User: The target is ribosomal silencing factor RsfS from a Paracoccaceae bacterium.

Target sequence: MQEKSQKTLSTIRDCLEDNKAFDIIEIDLKGKTEEADFMLIATGSSKTQISAISQKVMIKLKKEKVLSKIEGIDNCDWVLIDAGDVILNLFKKEVRNFYDLEKFWGSSF

Starting antibody Fv, heavy (HC) and light (LC) chains, each numbered sequentially: VH: QVQLVQSGAEVKKPGSSVKVSCKAFGGSFIALAISWVRQAPGQGLEWMGRIIPALITINYAQKFQGRVTLIADKSTNTAYMELSSLRSEDTAVYYCAGGDAFDYFNGEAIWGQGTMVTVSS VL: DIQMTQSPSSLSASVGDRVTITCRASQGISIYLAWYQQKPEKAPKSLIYAASSLASGVPSRFSGSGSGTDFTLTISSLQPEDFATYYCQQYYSYTSTFGGGTKVEIK

A model of the two together, with the target as the first chain:
Amino acid sequence: MQEKSQKTLSTIRDCLEDNKAFDIIEIDLKGKTEEADFMLIATGSSKTQISAISQKVMIKLKKEKVLSKIEGIDNCDWVLIDAGDVILNLFKKEVRNFYDLEKFWGSSF
Amino acid sequence: QVQLVQSGAEVKKPGSSVKVSCKAFGGSFIALAISWVRQAPGQGLEWMGRIIPALITINYAQKFQGRVTLIADKSTNTAYMELSSLRSEDTAVYYCAGGDAFDYFNGEAIWGQGTMVTVSS
Amino acid sequence: DIQMTQSPSSLSASVGDRVTITCRASQGISIYLAWYQQKPEKAPKSLIYAASSLASGVPSRFSGSGSGTDFTLTISSLQPEDFATYYCQQYYSYTSTFGGGTKVEIK
Repeated sequence: MQEKSQKTLSTIRDCLEDNKAFDIIEIDLKGKTEEADFMLIATGSSKTQISAISQKVMIKLKKEKVLSKIEGIDNCDWVLIDAGDVILNLFKKEVRNFYDLEKFWGSSF
Repeated sequence: QVQLVQSGAEVKKPGSSVKVSCKAFGGSFIALAISWVRQAPGQGLEWMGRIIPALITINYAQKFQGRVTLIADKSTNTAYMELSSLRSEDTAVYYCAGGDAFDYFNGEAIWGQGTMVTVSS
Repeated sequence: DIQMTQSPSSLSASVGDRVTITCRASQGISIYLAWYQQKPEKAPKSLIYAASSLASGVPSRFSGSGSGTDFTLTISSLQPEDFATYYCQQYYSYTSTFGGGTKVEIK
């Protein structure tokens, strides 16, 4: 049932928007991989903003009892938050451009 | 420091498939960008593709598009490379190599020991 | 794909010699170039990354230079254990490529 993953998606998306992350892209992964239902990709303006957003997302996921893991927080050029069915990738602009995710995921951008 | 251990040598018939494994030890699997590189006897290194588990992205060299499938299994910390429609020209040592996905500047790689795949009739 | 032209394809040198190997990219790759050493029947080993950064545990006689399209690996004083094949690799593009390799033989 997709209701749980939709709620987690909304929680993370709202947190990104409230905290002024930009170029927010939502990718529906159902039917494309079994690793997750959705991926959120967003850009932060600085390492400090990325760190702050990441911490706020983790707090909200904990409050909703969603088990999650975080990677990349030490450098904050790119932070991954793995919330199970929803994955957040939060980048500095330069790092996001390097990985060119729009080319890989195509129509979802 | 992460270490990569590959599956053993394989002998295959033309037209079949092979699946080579690459298991990560002593580090964070999700933090890796895992490349696959092959080397035919007496030949140079040939890049086949890369999987980045954190981004759930895969990039293939044009030569291998359609024949190679890269897989990452976070539950077992294992990456796989599957090559289909094997031909004698696919006889090679197949390597996995892991770099730090979260440091795009640092291209230092840790290599697996290699897996010999022999394709013969 | 970005083509990497490596030269020479082979060379012979004496212990103590200065050895220079070059690698040229078909388009600009900034500093996103790595050098590897491979001994017979062994996996490649990282020597240099980011054009000039020495990989962990690599002796200081190895150095790299260059940016853009032209890159150089230098061995300042060749040692017997440096007999190997050397490869450059660009990792600027999301599809990476290797140079053709340089076999270094000790006279």

Every structure and binding outcome here is computed rather than measured.

In the first trial, does HC F102V with LC Y92F hurt binding?

Expert: No, it is predicted to help, and this becomes the working design. In CDR-H3, HC Phe102 lies against target Glu71, Gly72, Trp78 and Leu80, while the smaller valine keeps only Trp78. LC 92 goes from grazing target Phe98 to a backbone hydrogen bond with target Lys103. The antibody also shifts, so neither substitution can take the credit alone.

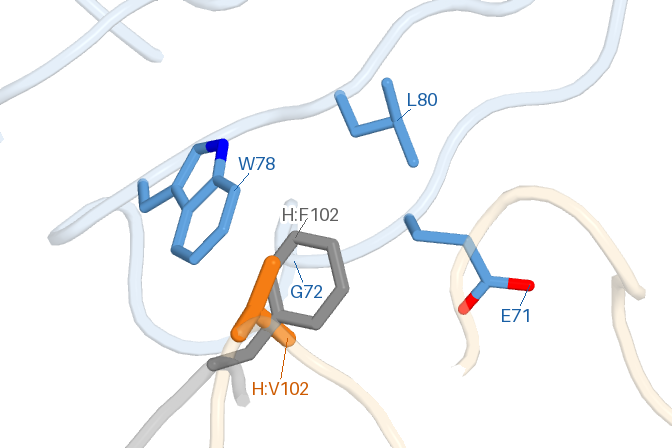
HC F102V beside target Glu71, Gly72, Trp78 and Leu80, with the old side chain gray, the new one orange and target residues blue. Here and below, any dashes link polar atoms that lie close in one sampled model; the text follows the consensus of the predictions, so the two can differ.

User: With HC L55I and Y104K, does the binder become less sticky?

Expert: No, it is predicted to be about equally sticky, so the working design stays. In CDR-H2, HC Leu55 touches target Trp78 and Phe104; in a shifted pose, isoleucine meets Trp78, Asn89, Tyr99 and Leu101. HC Lys104 rests on target Phe98, where tyrosine only brushes the surface. Losses elsewhere may offset these gains.

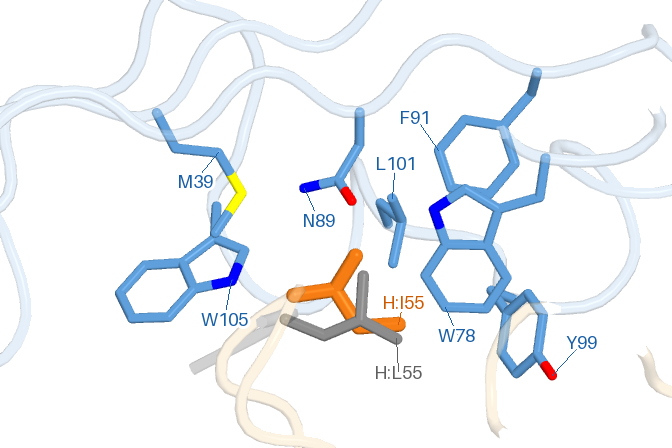
HC L55I among target Trp78, Asn89, Tyr99 and Leu101.

User: Give me a call on HC I56F: keep, cut, or indifferent?

Expert: Keep; predicted binding improves. This CDR-H2 position retains target Leu29, Thr33 and Met39, and trades Ser108 and Phe109 for Glu35, Ile87 and Trp105. The larger ring probably fills this mostly hydrophobic pocket better. Neighbouring HC Leu55 also gains target Phe91 and Tyr99.

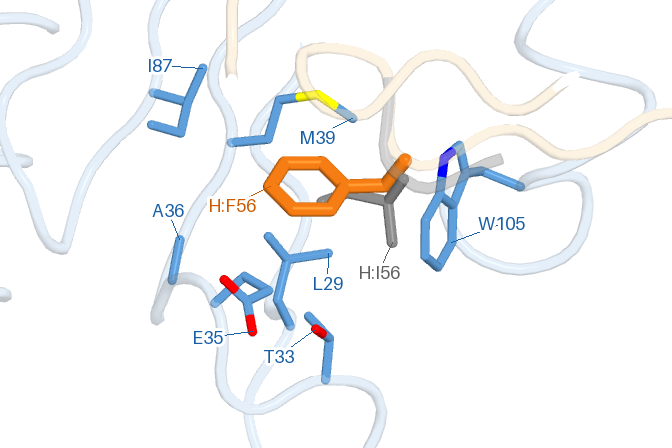
HC I56F among target Leu29, Thr33, Met39, Ile87 and Trp105.

User: Is the HC F56P variant a stronger or weaker binder than the working design?

Expert: A far weaker one in the prediction, so it is dropped. Of the ring's target partners, proline keeps only Leu29 and Met39. The pose moves, and HC Leu55 loses target Tyr99 and Leu101. Proline likely underfills the pocket and may distort the loop.

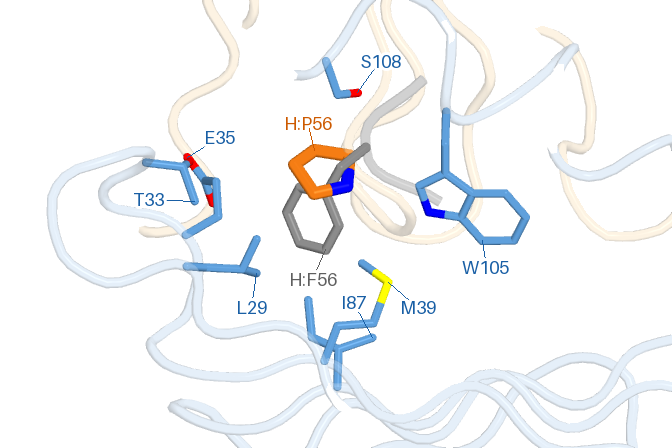
HC F56P with target Leu29, Met39, Ile87 and Trp105.

User: If the binder carried HC S28G, L55I and F56M plus LC Y94D, would binding get stronger?

Expert: No, it is expected to weaken, so none is kept. HC Ile55 loses target Phe91, and HC Met56 loses target Glu35 and Ile87. HC 28 skims target Glu71 either way. LC Asp94 exchanges target Phe98 and Asp100 for a salt bridge to Lys103. Poorer CDR-H2 packing plausibly outweighs that bridge.

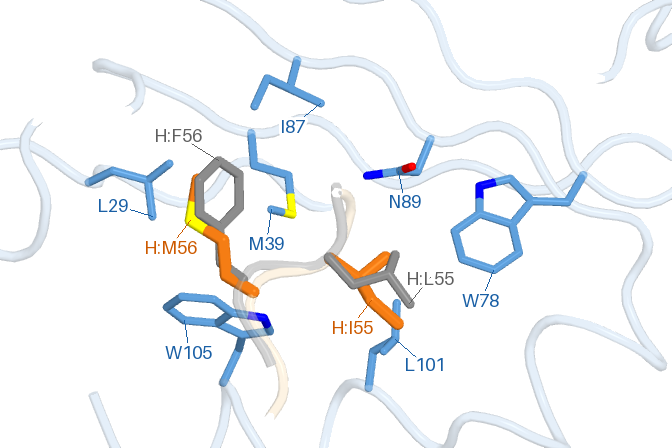
HC L55I and F56M with target Met39, Trp78, Ile87 and Trp105.

User: Tighter or looser binding after HC L55T and V102Y?

Expert: Much looser, by prediction, and both are discarded. The variant cannot be placed reliably on the target, so no new contacts explain the result. Polar threonine may suit the hydrophobic surroundings of HC Leu55 poorly, but its effect cannot be separated from the tyrosine's.

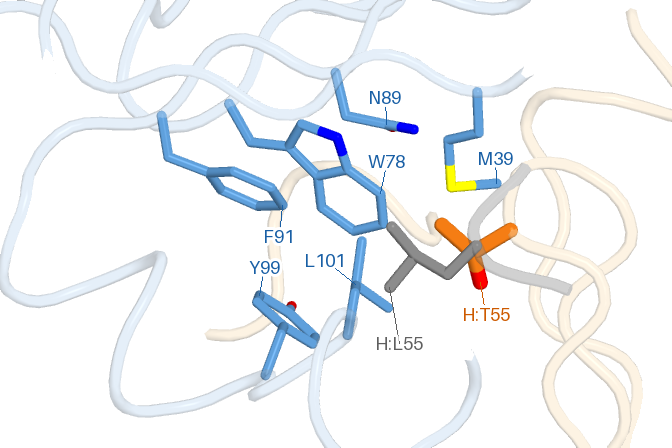
HC L55T with target Trp78, Phe91, Tyr99 and Leu101.

User: Does HC V102L with Y104P hurt binding?

Expert: No, modelled binding is essentially unchanged, and the working design stands. HC Leu102 keeps target Trp78 and swaps Gly72 for Glu71. HC Pro104 settles against target Phe98 and Tyr99, where tyrosine only grazes Tyr99. Meanwhile, LC Tyr94 loses its hydrogen bond to the target Phe98 backbone, perhaps cancelling the added packing.

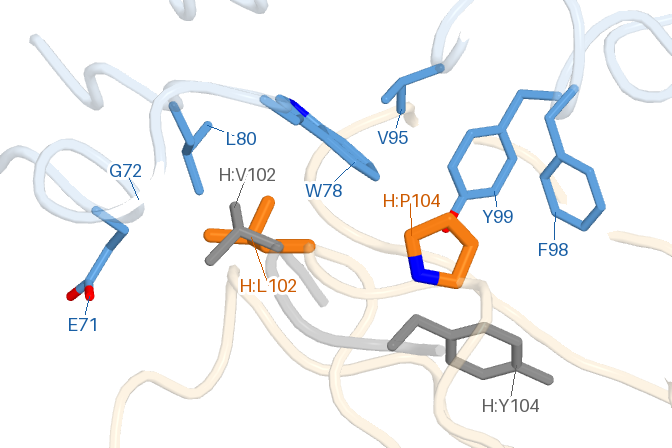
HC V102L and Y104P with target Glu71, Trp78, Phe98 and Tyr99.

User: With HC V102I and LC Y94R, does the binder become less sticky?

Expert: No, it is computed to be about as sticky, and neither is adopted. HC Ile102 holds target Trp78 but loses Gly72. In CDR-L3, LC Arg94 preserves tyrosine's contacts with target Phe98 and Asp100 and adds a hydrogen bond to the Asn97 backbone. Such bonds compete with water, which may limit their value.

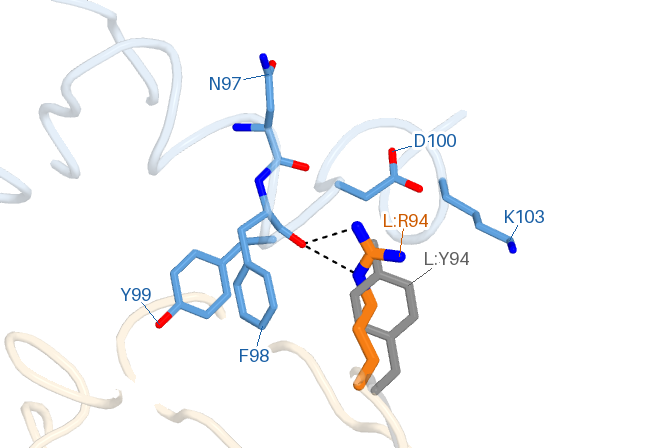
LC Y94R near target Asn97, Phe98 and Asp100.

User: What is the call on HC I58T with V102L: keep, cut, or indifferent?

Expert: Keep both; predicted binding improves. Where valine meets target Gly72 and Trp78, HC Leu102 spans target Glu71, Trp78 and Leu80. HC 58 hardly reaches target Phe104 before or after. Leucine's reach may help, but it brings no net gain alongside HC Y104P, where it misses target Leu80, so the credit stays with the pair.

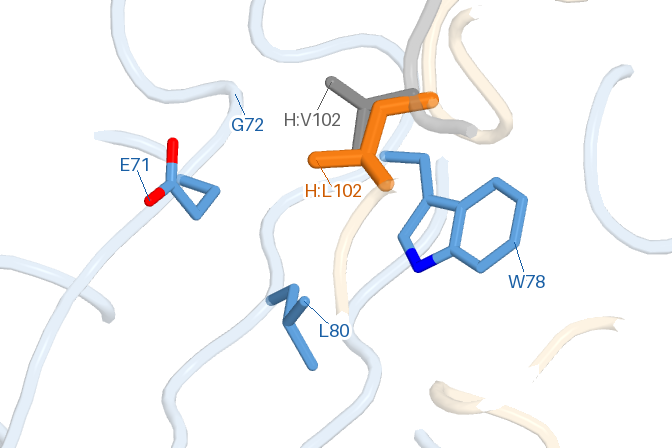
HC V102L beside target Glu71, Gly72, Trp78 and Leu80.

User: Which describes HC A33E and G107R with LC F92Y and Y94S: a stronger binder, or a weaker one?

Expert: A stronger one, as modelled, and all four enter the working design. HC Arg107 hydrogen-bonds to target Tyr99, where glycine makes no lasting contact, and HC Ile52 and Leu55 also gain that tyrosine. HC 33 stays off the target, LC 92 still brushes target Phe98, and LC Ser94 gives up target Lys103 and Phe104. Better enclosure of target Tyr99 may explain the gain, though no substitution is isolated.

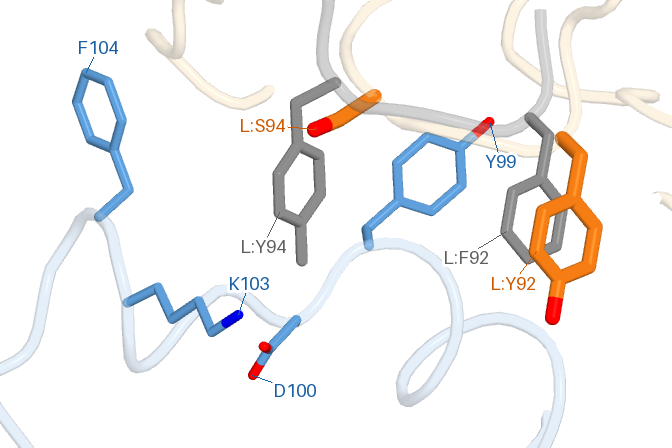
LC Y94S and F92Y with target Tyr99, Asp100, Lys103 and Phe104.

User: If the binder carried HC L55A and LC Y91V, would binding get stronger?

Expert: No, it is predicted to weaken sharply, so both are left out. HC Ala55 retains target Trp78, Leu101 and the backbone hydrogen bond to Trp105, but cannot reach Asn89, Phe91 or Tyr99. LC 91 loses only a glancing touch on target Phe98, making the gap left by leucine the likelier cause.

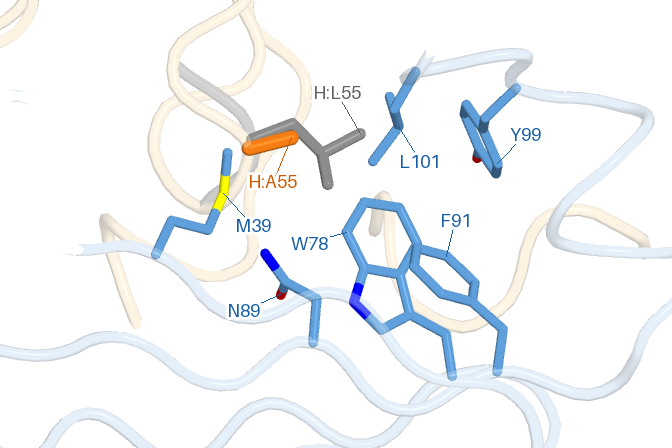
HC L55A among target Trp78, Asn89, Phe91 and Tyr99.

User: Tighter or looser after HC Y104W and F105L?

Expert: Tighter, by prediction, and both carry forward. HC Tyr104 covers target Phe98 and Tyr99; tryptophan adds Glu94 and Val95 along the same helix and hydrogen-bonds to target Asp77. Its broad ring and NH group seem suited to this hydrophobic patch with an acidic edge. HC 105 has no stable contact either way, though it could act indirectly.

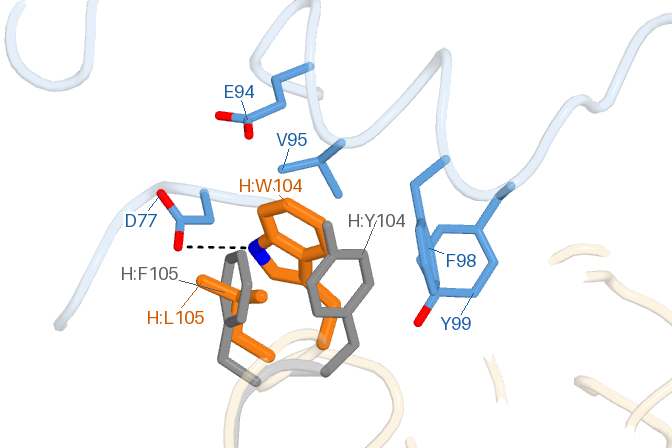
HC Y104W and F105L with target Asp77, Glu94, Val95, Phe98 and Tyr99.

User: Does HC E33A with W104P hurt binding?

Expert: Yes, it hurts predicted binding, and the working design is unchanged. HC Pro104 still touches target Val95, Phe98 and Tyr99, but loses Glu94 and Asp77, including the hydrogen bond. HC 33 loses only faint contact with target Tyr99. This again suggests that tryptophan's reach matters.

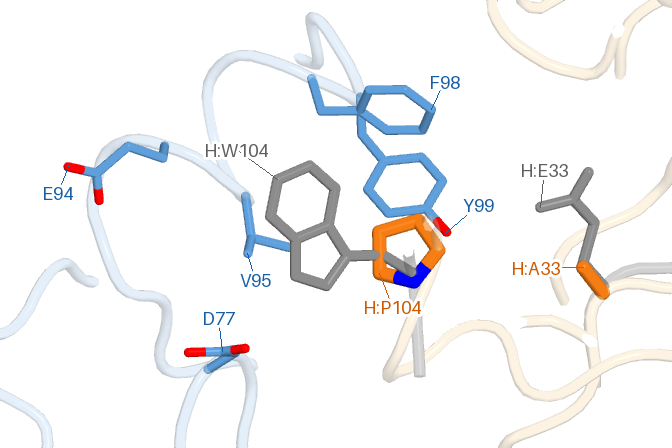
HC W104P and E33A with target Asp77, Glu94, Phe98 and Tyr99.

User: With HC F56N and LC Y32L, does the binder become less sticky?

Expert: Yes, far less sticky in the prediction, so neither stays. HC Asn56 keeps only target Thr33, losing Leu29, Ala36, Met39 and Ile87, and HC Leu55 slips off target Tyr99 and Leu101. In CDR-L1, LC 32 contacts target Phe98 either way. A small polar amide in a greasy pocket is the probable problem.

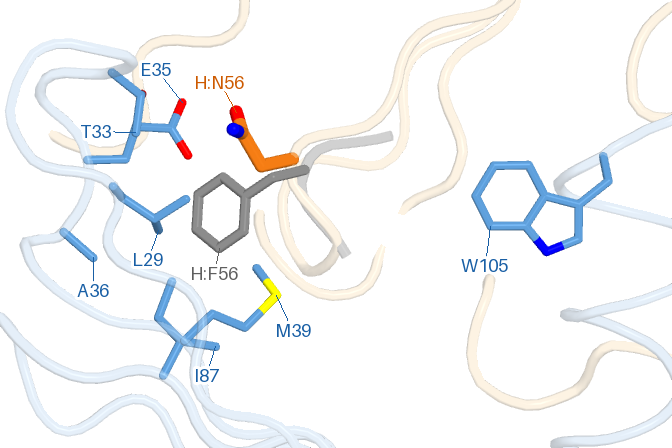
HC F56N among target Leu29, Thr33, Ala36, Met39 and Ile87.

User: Keep, cut, or indifferent on HC T58P with LC Y32H?

Expert: Cut; computed binding worsens. HC Pro58 leans more fully on target Phe104 than threonine does, LC His32 retains target Phe98, and HC Phe56 loses target Ala36. These small changes do not clearly explain the decline.

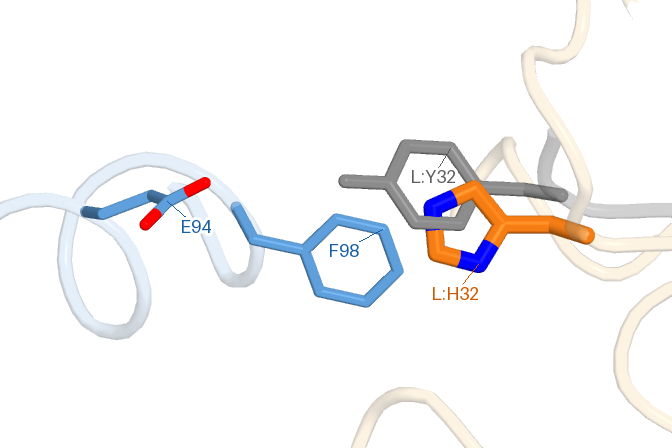
LC Y32H near target Glu94 and Phe98.

User: Do HC S28P, F56L, T58P and R107Y together make a stronger binder or a weaker one?

Expert: A much weaker one, as predicted, and the set is rejected. HC Leu56 keeps target Met39 and picks up Glu35, but loses Leu29, Thr33, Ala36 and Ile87. HC Pro28 touches target Glu71 without serine's hydrogen bond, HC Pro58 presses on target Phe104, and HC Tyr107 loses arginine's light contact with target Tyr99. HC Trp104 also parts from target Asp77, so the damage may be spread across loops.

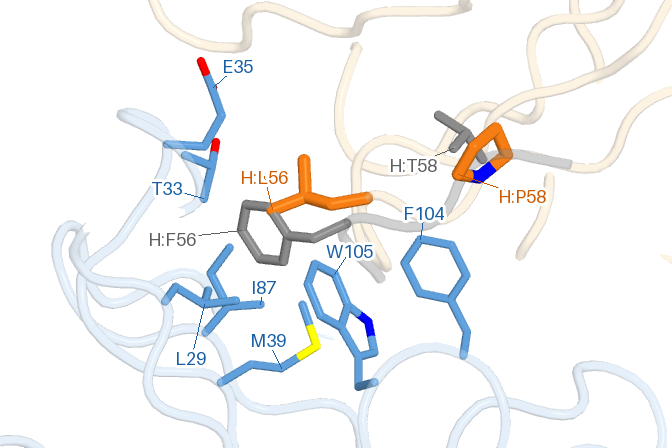
HC F56L and T58P with target Leu29, Glu35, Met39, Ile87 and Phe104.

User: Which design is best overall, and what does this target want from a binder?

Expert: The best is the working design from the HC Y104W and F105L trial, predicted to bind far better than the start, with a confidently modelled interface. It carries HC A33E, I56F, I58T, F102L, Y104W, F105L and G107R, plus LC Y94S; LC 92 is back to tyrosine.

Final sequence: VH: QVQLVQSGAEVKKPGSSVKVSCKAFGGSFIALEISWVRQAPGQGLEWMGRIIPALFTTNYAQKFQGRVTLIADKSTNTAYMELSSLRSEDTAVYYCAGGDALDWLNREAIWGQGTMVTVSS VL: DIQMTQSPSSLSASVGDRVTITCRASQGISIYLAWYQQKPEKAPKSLIYAASSLASGVPSRFSGSGSGTDFTLTISSLQPEDFATYYCQQYYSSTSTFGGGTKVEIK

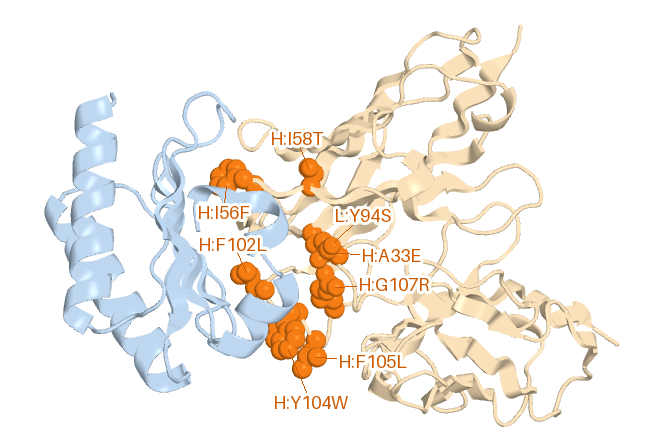
The whole final complex, with the target pale blue, the binder pale orange and side chains that differ from the start as orange spheres.

The predictions favor a largely hydrophobic interface carried by CDR-H2 and CDR-H3. The clearest preference is phenylalanine at HC 56, against target Leu29, Thr33, Met39 and Ile87. Combined substitutions also point to leucine at HC 55 among target Trp78, Phe91, Tyr99 and Leu101, leucine at HC 102 over target Trp78 and Leu80, and tryptophan at HC 104 linking target Asp77 with the Phe98 helix. Around them, HC Ser28 hydrogen-bonds to target Glu71, HC Lys74 forms a salt bridge with target Asp82, and LC Tyr32 rests on target Phe98.

The predictions disfavor small or polar side chains at HC 55 and 56, and every variant that replaces HC Phe56 fares worse, even with methionine or leucine. Proline at HC 58 is also suspect, although it appears only alongside other substitutions.